Biochemist: The target is a transposase IS200-like domain-containing protein from Bacteroidota.

Target sequence: MQLTQYYAQFFTATILEWKPLLKEDKYKDIIIESLRFLVKEKRVVVYAFVIMSNHIHLLWQIQAGHTKENVQRDFLKFTGQMIKYDLQKNNTALLDSFLVKAKDRQYQFWERNALSIDLFTEAVLMQKIKYIHQNPVKAGLCNLAETYKYSSAKFYETGKDDFGFTEHVQG

Starting binder: GKISRYELWIVMNALVVLLKQGKISRAQAFDLIQYVASQFGIEFTEEDLEDLLDDDDDDDDFDSDFREYGLSVLEEALRER

Here is the predicted structure of the unmutated complex.
């Protein structure tokens, strides 16, 4: 058993070619369900998040006994499988736009260049939380960060987490 | 149940690993997956199994902790069968 504890990480994953795959709430809900499971099973603590139509930002901390590489790989693998299953039943045209090896029927939903950065200080942590929460505002999706549904901003503003897994960075 | 849809996908991937290792047959894998999926109202077909098997997975494609977890979820489901 590995007891090494990571610093909190700023993690960014992008949909292939920045396509707005996550525009529909049901695909954002796949991300939410995955995060909730990882928190419930004590594999991560999630301090902040935002789910945009074409990318996600997470501020999370991999818990002792798990590795960053495995948690990130499995998160991307299983969310991809869940998305593919739904697209095969409900939107084959959109599914086809993610085909990367037609010969082998291989699809890819996430860019391979996911970014993970360790955050060493509370000051940097708070800067990234603000950055995460401002994403929908800067994209013109809302005027106030806390009104965007798929974000931890409401939790930080009001103390209420509608998704039930976010932990405040200051306790 | 208490099982999330994410957990269902963990269980299915764990069963696929056992199938590829020759530890269970295709019919056994299909029956077990369909039993667990039915608890969520999900119809899992032979075509869905073929699609899952056609994924280009390596032996280290996901965490062994998840494989063990998936098998424990399956074992619990079979106890209630």
């Amino acid at each position: 058993m590995q007891l090494t504890q990571y610093y909190a990480q700023f993690f960014t994953a992008t949909i292939l070619e920045w396509k707005p795959l996550l525009k529909e709430d049901k695909y954002k809900d796949i991300i939410i369900e995955s995060l909730r499971f990882l928190v419930k099973e004590k594999r991560v603590v999630v301090y902040a998040f935002v789910i945009m139509s074409n990318h996600i930002h997470l501020l999370w901390q991999i818990q002792a006994g798990h590795t960053k590489e495995n948690v990130q790989r499995d998160f991307l693998k299983f969310t991809g499988q869940m998305i593919k299953y739904d697209l095969q039943k409900n939107n084959t045209a959109l599914l086809d736009s993610f085909l990367v090896k037609a010969k082998d029927r291989q699809y890819q939903f996430w860019e391979r260049n996911a970014l993970s950065i360790d955050l060493f200080t509370e000051a940097v942590l708070m800067q990234k939380i603000k950055y995460i929460h401002q994403n929908p505002v800067k994209a013109g999706l809302c005027n106030l960060a806390e009104t965007y549904k798929y974000s931890s901003a409401k939790f930080y503003e009001t103390g209420k987490d509608d998704f039930g897994f976010t932990e405040h960075v200051q306790g | 149940g208490k099982i999330s849809r994410y957990e269902l996908w963990i269980v299915m991937n764990a069963l696929v690993v056992l199938l590829k290792q020759g530890k269970i047959s295709r019919a056994q894998a299909f029956d077990l997956i369909q039993y667990v999926a039915s608890q969520f109202g999900i119809e899992f077909t032979e075509e869905d199994l073929e699609d899952l098997l056609d994924d280009d997975d390596d032996d280290d494609d996901f965490d062994s902790d998840f494989r063990e977890y998936g098998l424990s979820v399956l074992e619990e489901a079979l106890r209630e069968r």

All structures and binding effects discussed here are computed rather than measured.

Should E47Q with D61G be considered a gain-of-binding variant? The binder's E47 has no steady contact, while D61 makes a backbone hydrogen bond to target R73.

Structural biologist: Yes, it is predicted to gain binding, and becomes the reference. Q47 rests against target R105, while G61 only grazes R73. Binder R5 also gains contact with target F78 and M82. Either replacement could be responsible.

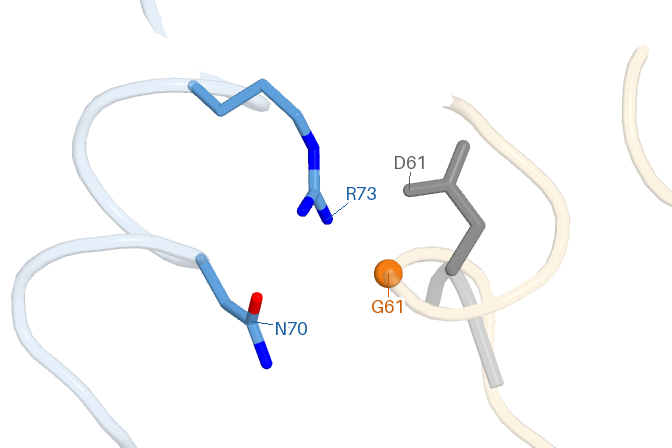
D61G near target N70 and R73, with the old binder overlaid on the new pose: old side chain gray, new orange, target blue. Each close-up shows one of several predicted models, with close polar atoms joined by dashes; the description keeps to bonds found in a majority of the models.

Biochemist: With R5Y and I42V, does the binder hold on differently? R5 touches target F78 and M82 and pairs with E33; loop residue I42 leans on target Y85.

Structural biologist: Yes, its predicted hold is far weaker, and no reliable pose emerges. Losing the salt bridge or trimming the loop's packing might contribute.

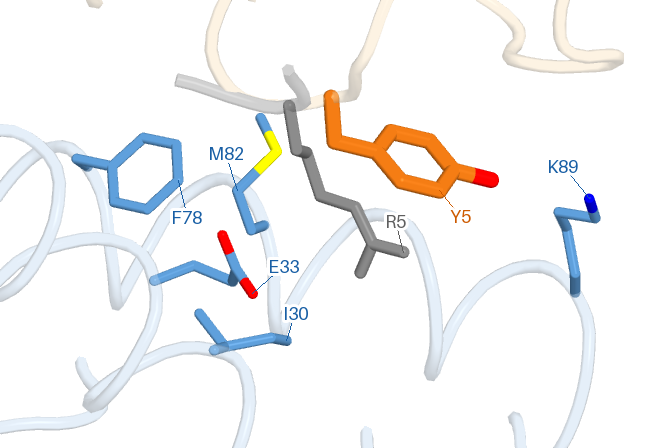
R5Y with target I30, E33, F78, M82 and K89.

Biochemist: Is R5L, L8F and F66N better, worse or the same? Besides R5's contacts, L8 touches nothing steadily, and F66 sits against target F37 and R43.

Structural biologist: Better, by prediction, so all three carry forward. On the binder's first helix, L5 covers target F78 and M82, and F8 reaches M82. On the fourth, N66 hydrogen-bonds to target R43. Plausibly, each suits its surroundings, nonpolar or polar.

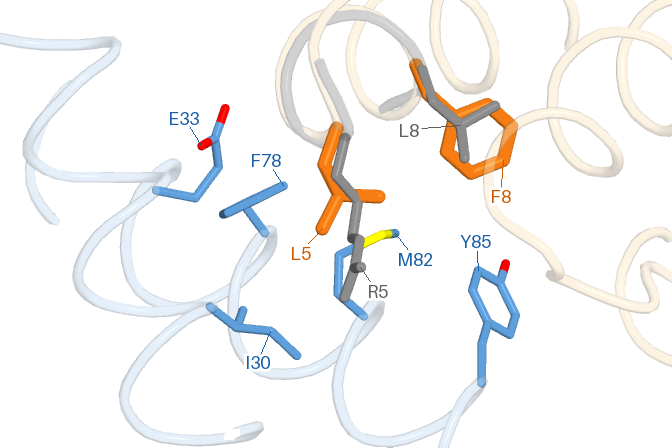
R5L and L8F with target I30, E33, F78, M82 and Y85.

Biochemist: Is D58Y with N66Q predicted to bind more strongly? Loop residue D58 pairs with target K77, and N66 has that R43 bond.

Structural biologist: No, it appears comparable, and the reference stays. Y58 and Q66 merely brush those partners, so neither interaction seems indispensable.

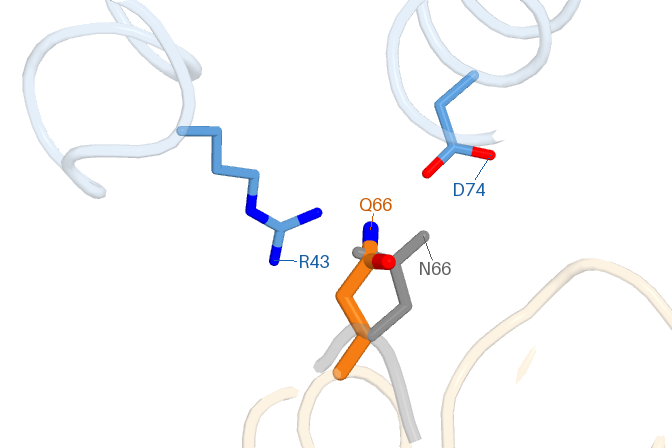
N66Q with target R43 and D74.

Biochemist: How do F44G, D51E and D65N change binding? F44 rests on target Y85, D51 forms a salt bridge with target K84, and D65 has no steady partner.

Structural biologist: They erode predicted binding severely, leaving no trustworthy pose. Glycine removes an aromatic contact and may loosen the loop, though the other replacements could share the blame.

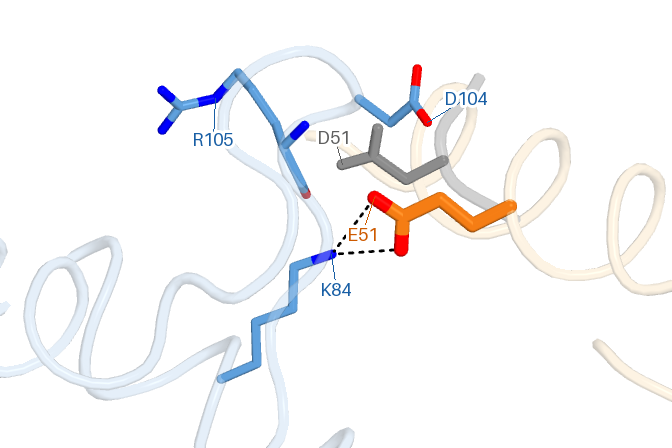
D51E with target K84, D104 and R105.

Biochemist: Does W9V with N66K count as a gain? W9 spans target D74, K77, F78, Q81 and M82, hydrogen-bonding to Q81; N66 bonds to R43.

Structural biologist: No, it loses binding in the prediction, and the pose shifts. V9 gives up D74, K77 and the hydrogen bond, while K66 lies on target F37. Valine probably cannot fill tryptophan's space.

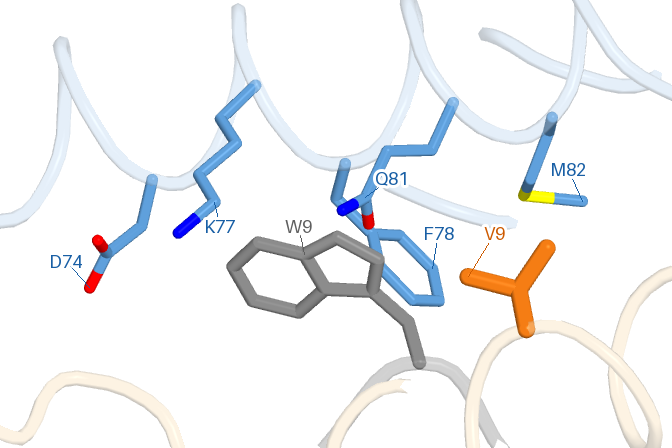
W9V with target D74, K77, F78, Q81 and M82.

Biochemist: Do Y6L and N66I alter the hold? Y6 nestles against target S34, F37 and F78, and N66 bonds to R43.

Structural biologist: Yes, the modelled hold weakens greatly. L6 trades S34 for M82, and I66 touches target R43, D74 and F78 without hydrogen bonding. The binder shifts, pulling F8 off target M82, so the new packing may cost the existing fit.

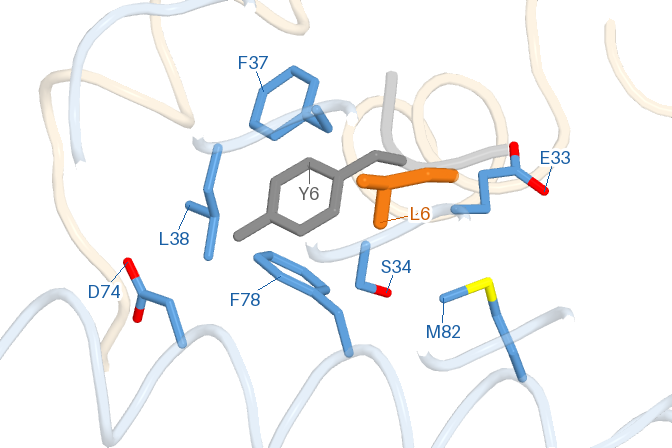
Y6L with target E33, S34, F37, L38, D74, F78 and M82.

Biochemist: How does D51W with D65R compare? D51, on the third helix, pairs with target K84; D65 lacks a partner.

Structural biologist: Far worse, as computed. W51 lies against target Q88, and R65 bonds to the backbone of target G65. The K84 salt bridge disappears, as does binder F44's contact with Y85. A short acid may fit best at 51.

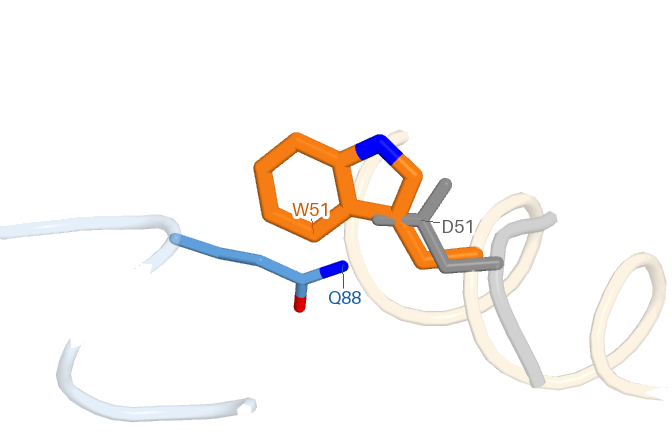
D51W with target Q88, the old binder overlaid on the new pose.

Biochemist: Is L5Q with Y69N expected to bind more strongly? L5 covers target F78 and M82; Y69, on the fourth helix, meets target F37 and E41.

Structural biologist: No, it appears weaker. Q5 keeps both contacts, but N69 hardly reaches F37. Uncovering that aromatic ring is a likely cost.

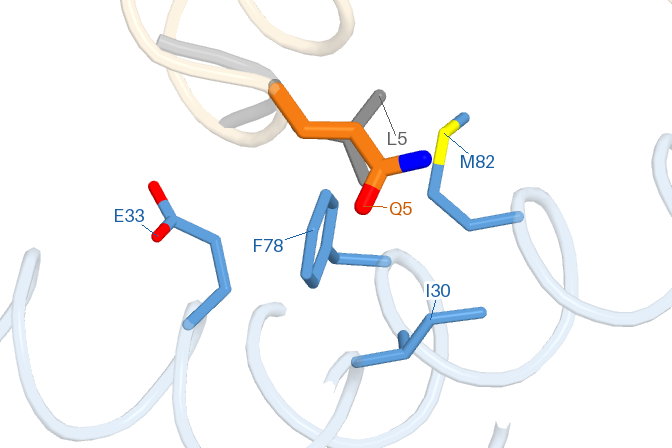
L5Q with target I30, E33, F78 and M82.

Biochemist: What do E43Q and D65E do? The binder's E43 forms a salt bridge with target K89, while D65 is unengaged.

Structural biologist: They leave predicted binding as is, and are not kept. Q43 lets go of K89, and E65 just grazes target H66. That salt bridge seems to contribute little.

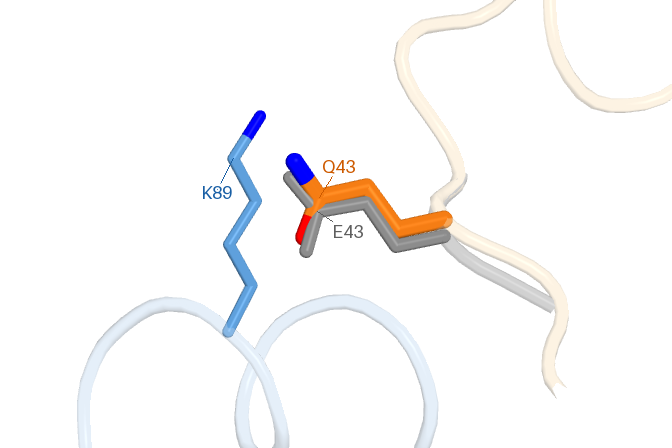
E43Q with target K89.

Biochemist: Is E7W with Y69H a gain-of-binding variant? E7 skims target F37, while Y69 lies against F37 and E41.

Structural biologist: No, a loss is predicted. W7 settles onto F37, but H69 leaves it and scarcely meets E41. Covering F37 from position 7 apparently does not compensate.

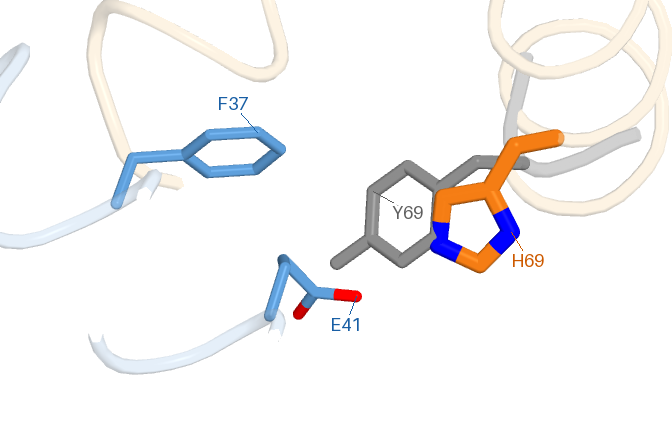
Y69H with target F37 and E41.

Biochemist: Swap in L5E, F44M and Y69S: does the hold change? L5 touches target F78 and M82, F44 touches Y85, and Y69 touches F37 and E41.

Structural biologist: Yes, it is predicted to slip badly. M44 retains Y85, but S69 abandons F37 for a hydrogen bond to target R43. E5 loses F78 and sits near target E33, where like charges probably repel.

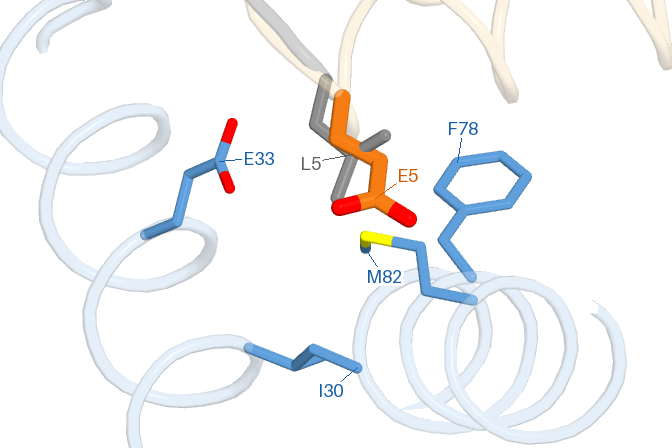
L5E with target I30, E33, F78 and M82.

Biochemist: Better, worse or the same with M12L and N66W? M12, on the first helix, touches target Y85; N66 bonds to R43.

Structural biologist: Worse, in the model. L12 loses Y85. W66 spreads across target F37, L38, E41, R43, D74 and F78, yet the pose shifts and the binder's L5, F8 and W9 each lose a contact. Its bulk may displace that helix.

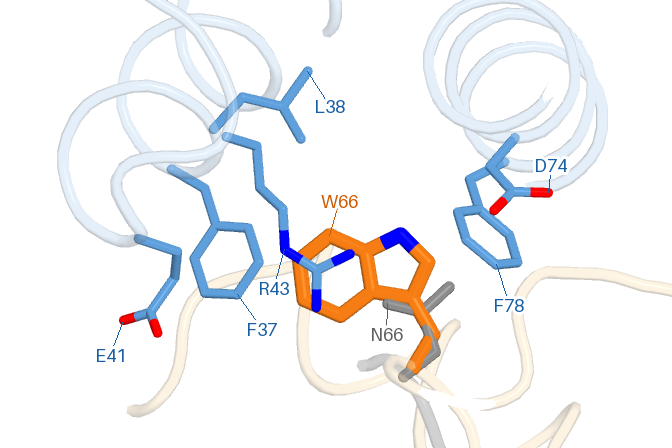
N66W with target F37, L38, E41, R43, D74 and F78.

Biochemist: Is stronger binding predicted for M12E with Y69L? M12 contacts target Y85, and Y69 contacts target F37 and E41.

Structural biologist: Yes, it appears stronger and becomes the reference. E12 both packs against Y85 and hydrogen-bonds to it, and binder F8 now reaches Y85 too. L69 keeps F37 covered, suggesting that this position needs a hydrophobic side chain rather than a ring.

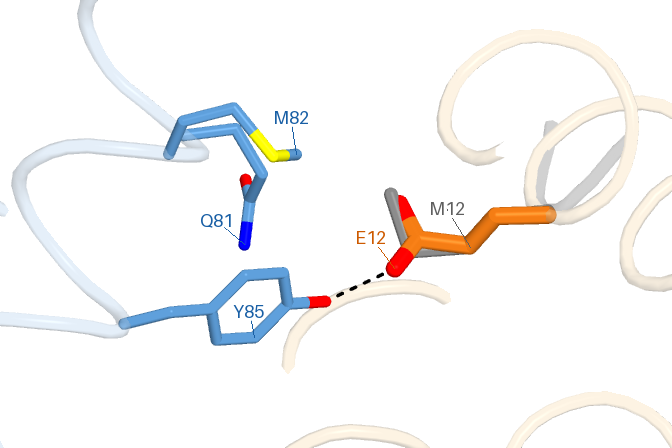
M12E with target Q81, M82 and Y85.

Biochemist: How do L5R, E12Q and V17I affect binding? L5 now touches target E33, F78 and M82, E12 bonds to Y85, and V17 makes no steady contact.

Structural biologist: Predicted binding is essentially unchanged, so the reference stands. R5 keeps those contacts and pairs with E33, Q12 retains the hydrogen bond, and I17 stays unengaged. Position 12 seems to need hydrogen bonding more than charge.

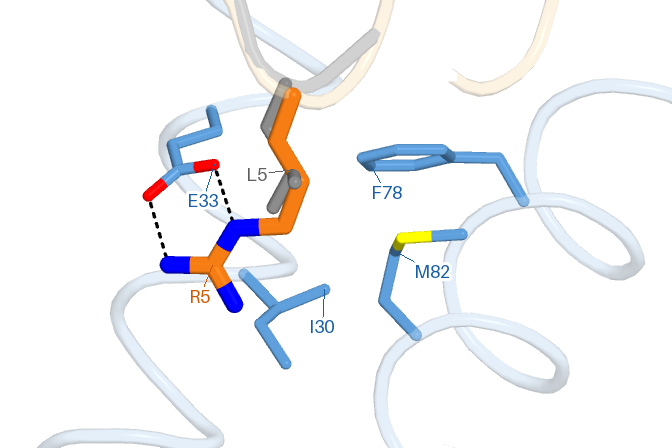
L5R with target I30, E33, F78 and M82.

Biochemist: Do E12A, D57E and F62V amount to a gain? E12 bonds to target Y85, D57 brushes target K77, and F62 has no steady contact.

Structural biologist: No, the computed loss is large. None of the new residues holds the target, and binder F8 also leaves Y85. Losing that tyrosine's partners is a plausible cause, although the loop replacements could matter.

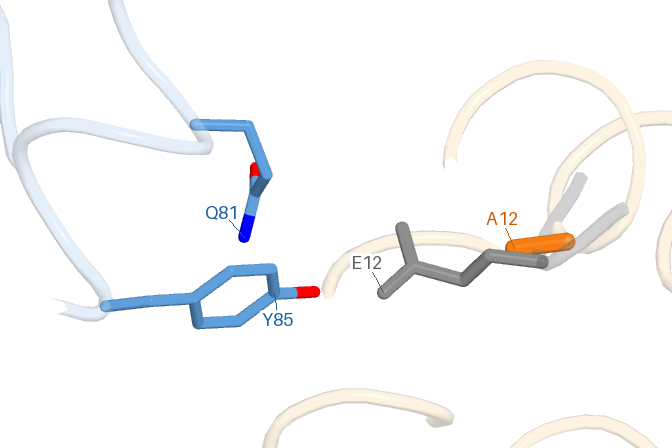
E12A with target Q81 and Y85.

Biochemist: Does the binder hold differently with E43I and D48Y? E43 pairs with target K89; D48 touches target Y85 and hydrogen-bonds to Q88.

Structural biologist: Yes, less well by prediction. I43 drops K89, a loss tolerated earlier with glutamine. Y48 keeps both partners, but binder F44 comes off Y85, perhaps crowded out by the new ring.

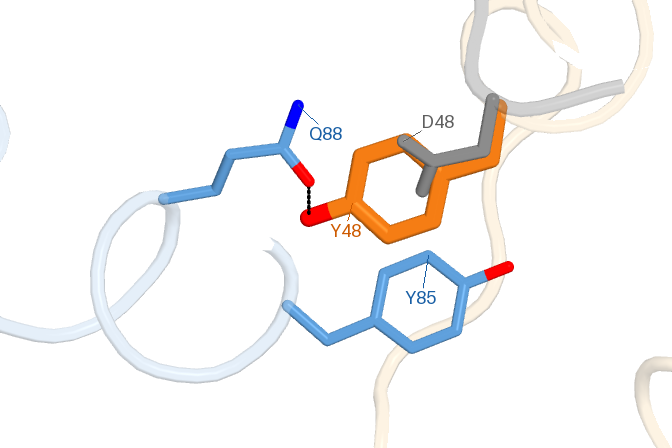
D48Y with target Y85 and Q88.

Biochemist: How do F8I, E12D and L52I compare? F8 lies on target M82 and Y85, E12 bonds to Y85, and L52 grazes target Q81 and Y85.

Structural biologist: Much worse, the prediction says. I52 remains marginal, I8 loses both contacts, and D12 loses the hydrogen bond. The shorter side chains at 8 and 12 probably cannot reach.

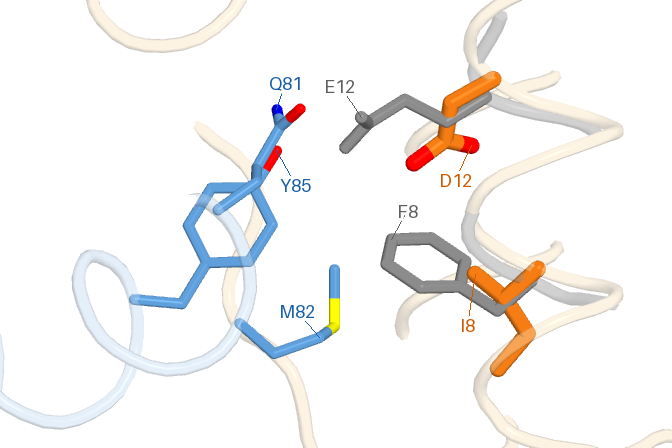
E12D and F8I with target Q81, M82 and Y85.

Biochemist: Which design comes out best, and what does this target want?

Structural biologist: The best carries R5L, L8F, M12E, E47Q, D61G, F66N and Y69L. It has a confidently modelled interface and is predicted to bind far better than the start.

Final binder: GKISLYEFWIVENALVVLLKQGKISRAQAFDLIQYVASQFGIEFTEQDLEDLLDDDDDDDGFDSDNRELGLSVLEEALRER

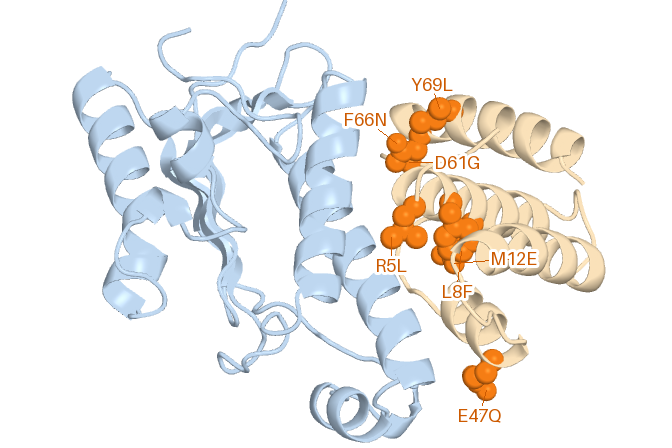
The final complex, target pale blue and binder pale orange, with side chains that differ from the start as orange spheres.

Because replacements come in groups, individual preferences are inferences. The predictions favor covering target F37, F78, M82 and Y85, chiefly with the binder's first helix: aromatics at 6, 8 and 9, leucine or arginine at 5, and glutamate or glutamine at 12 to hydrogen-bond with Y85.

Elsewhere on the binder, they favor I42, F44 and D48 around target Y85, aspartate at 51 facing target K84 and R105, an amide at 66 near target R43, and leucine or tyrosine at 69 over target F37.

They disfavor an acid at 5, smaller side chains at 8, 9 or 12, polar residues at 69 that leave F37, and large rings at 48, 51 or 66, whose new contacts come with losses elsewhere.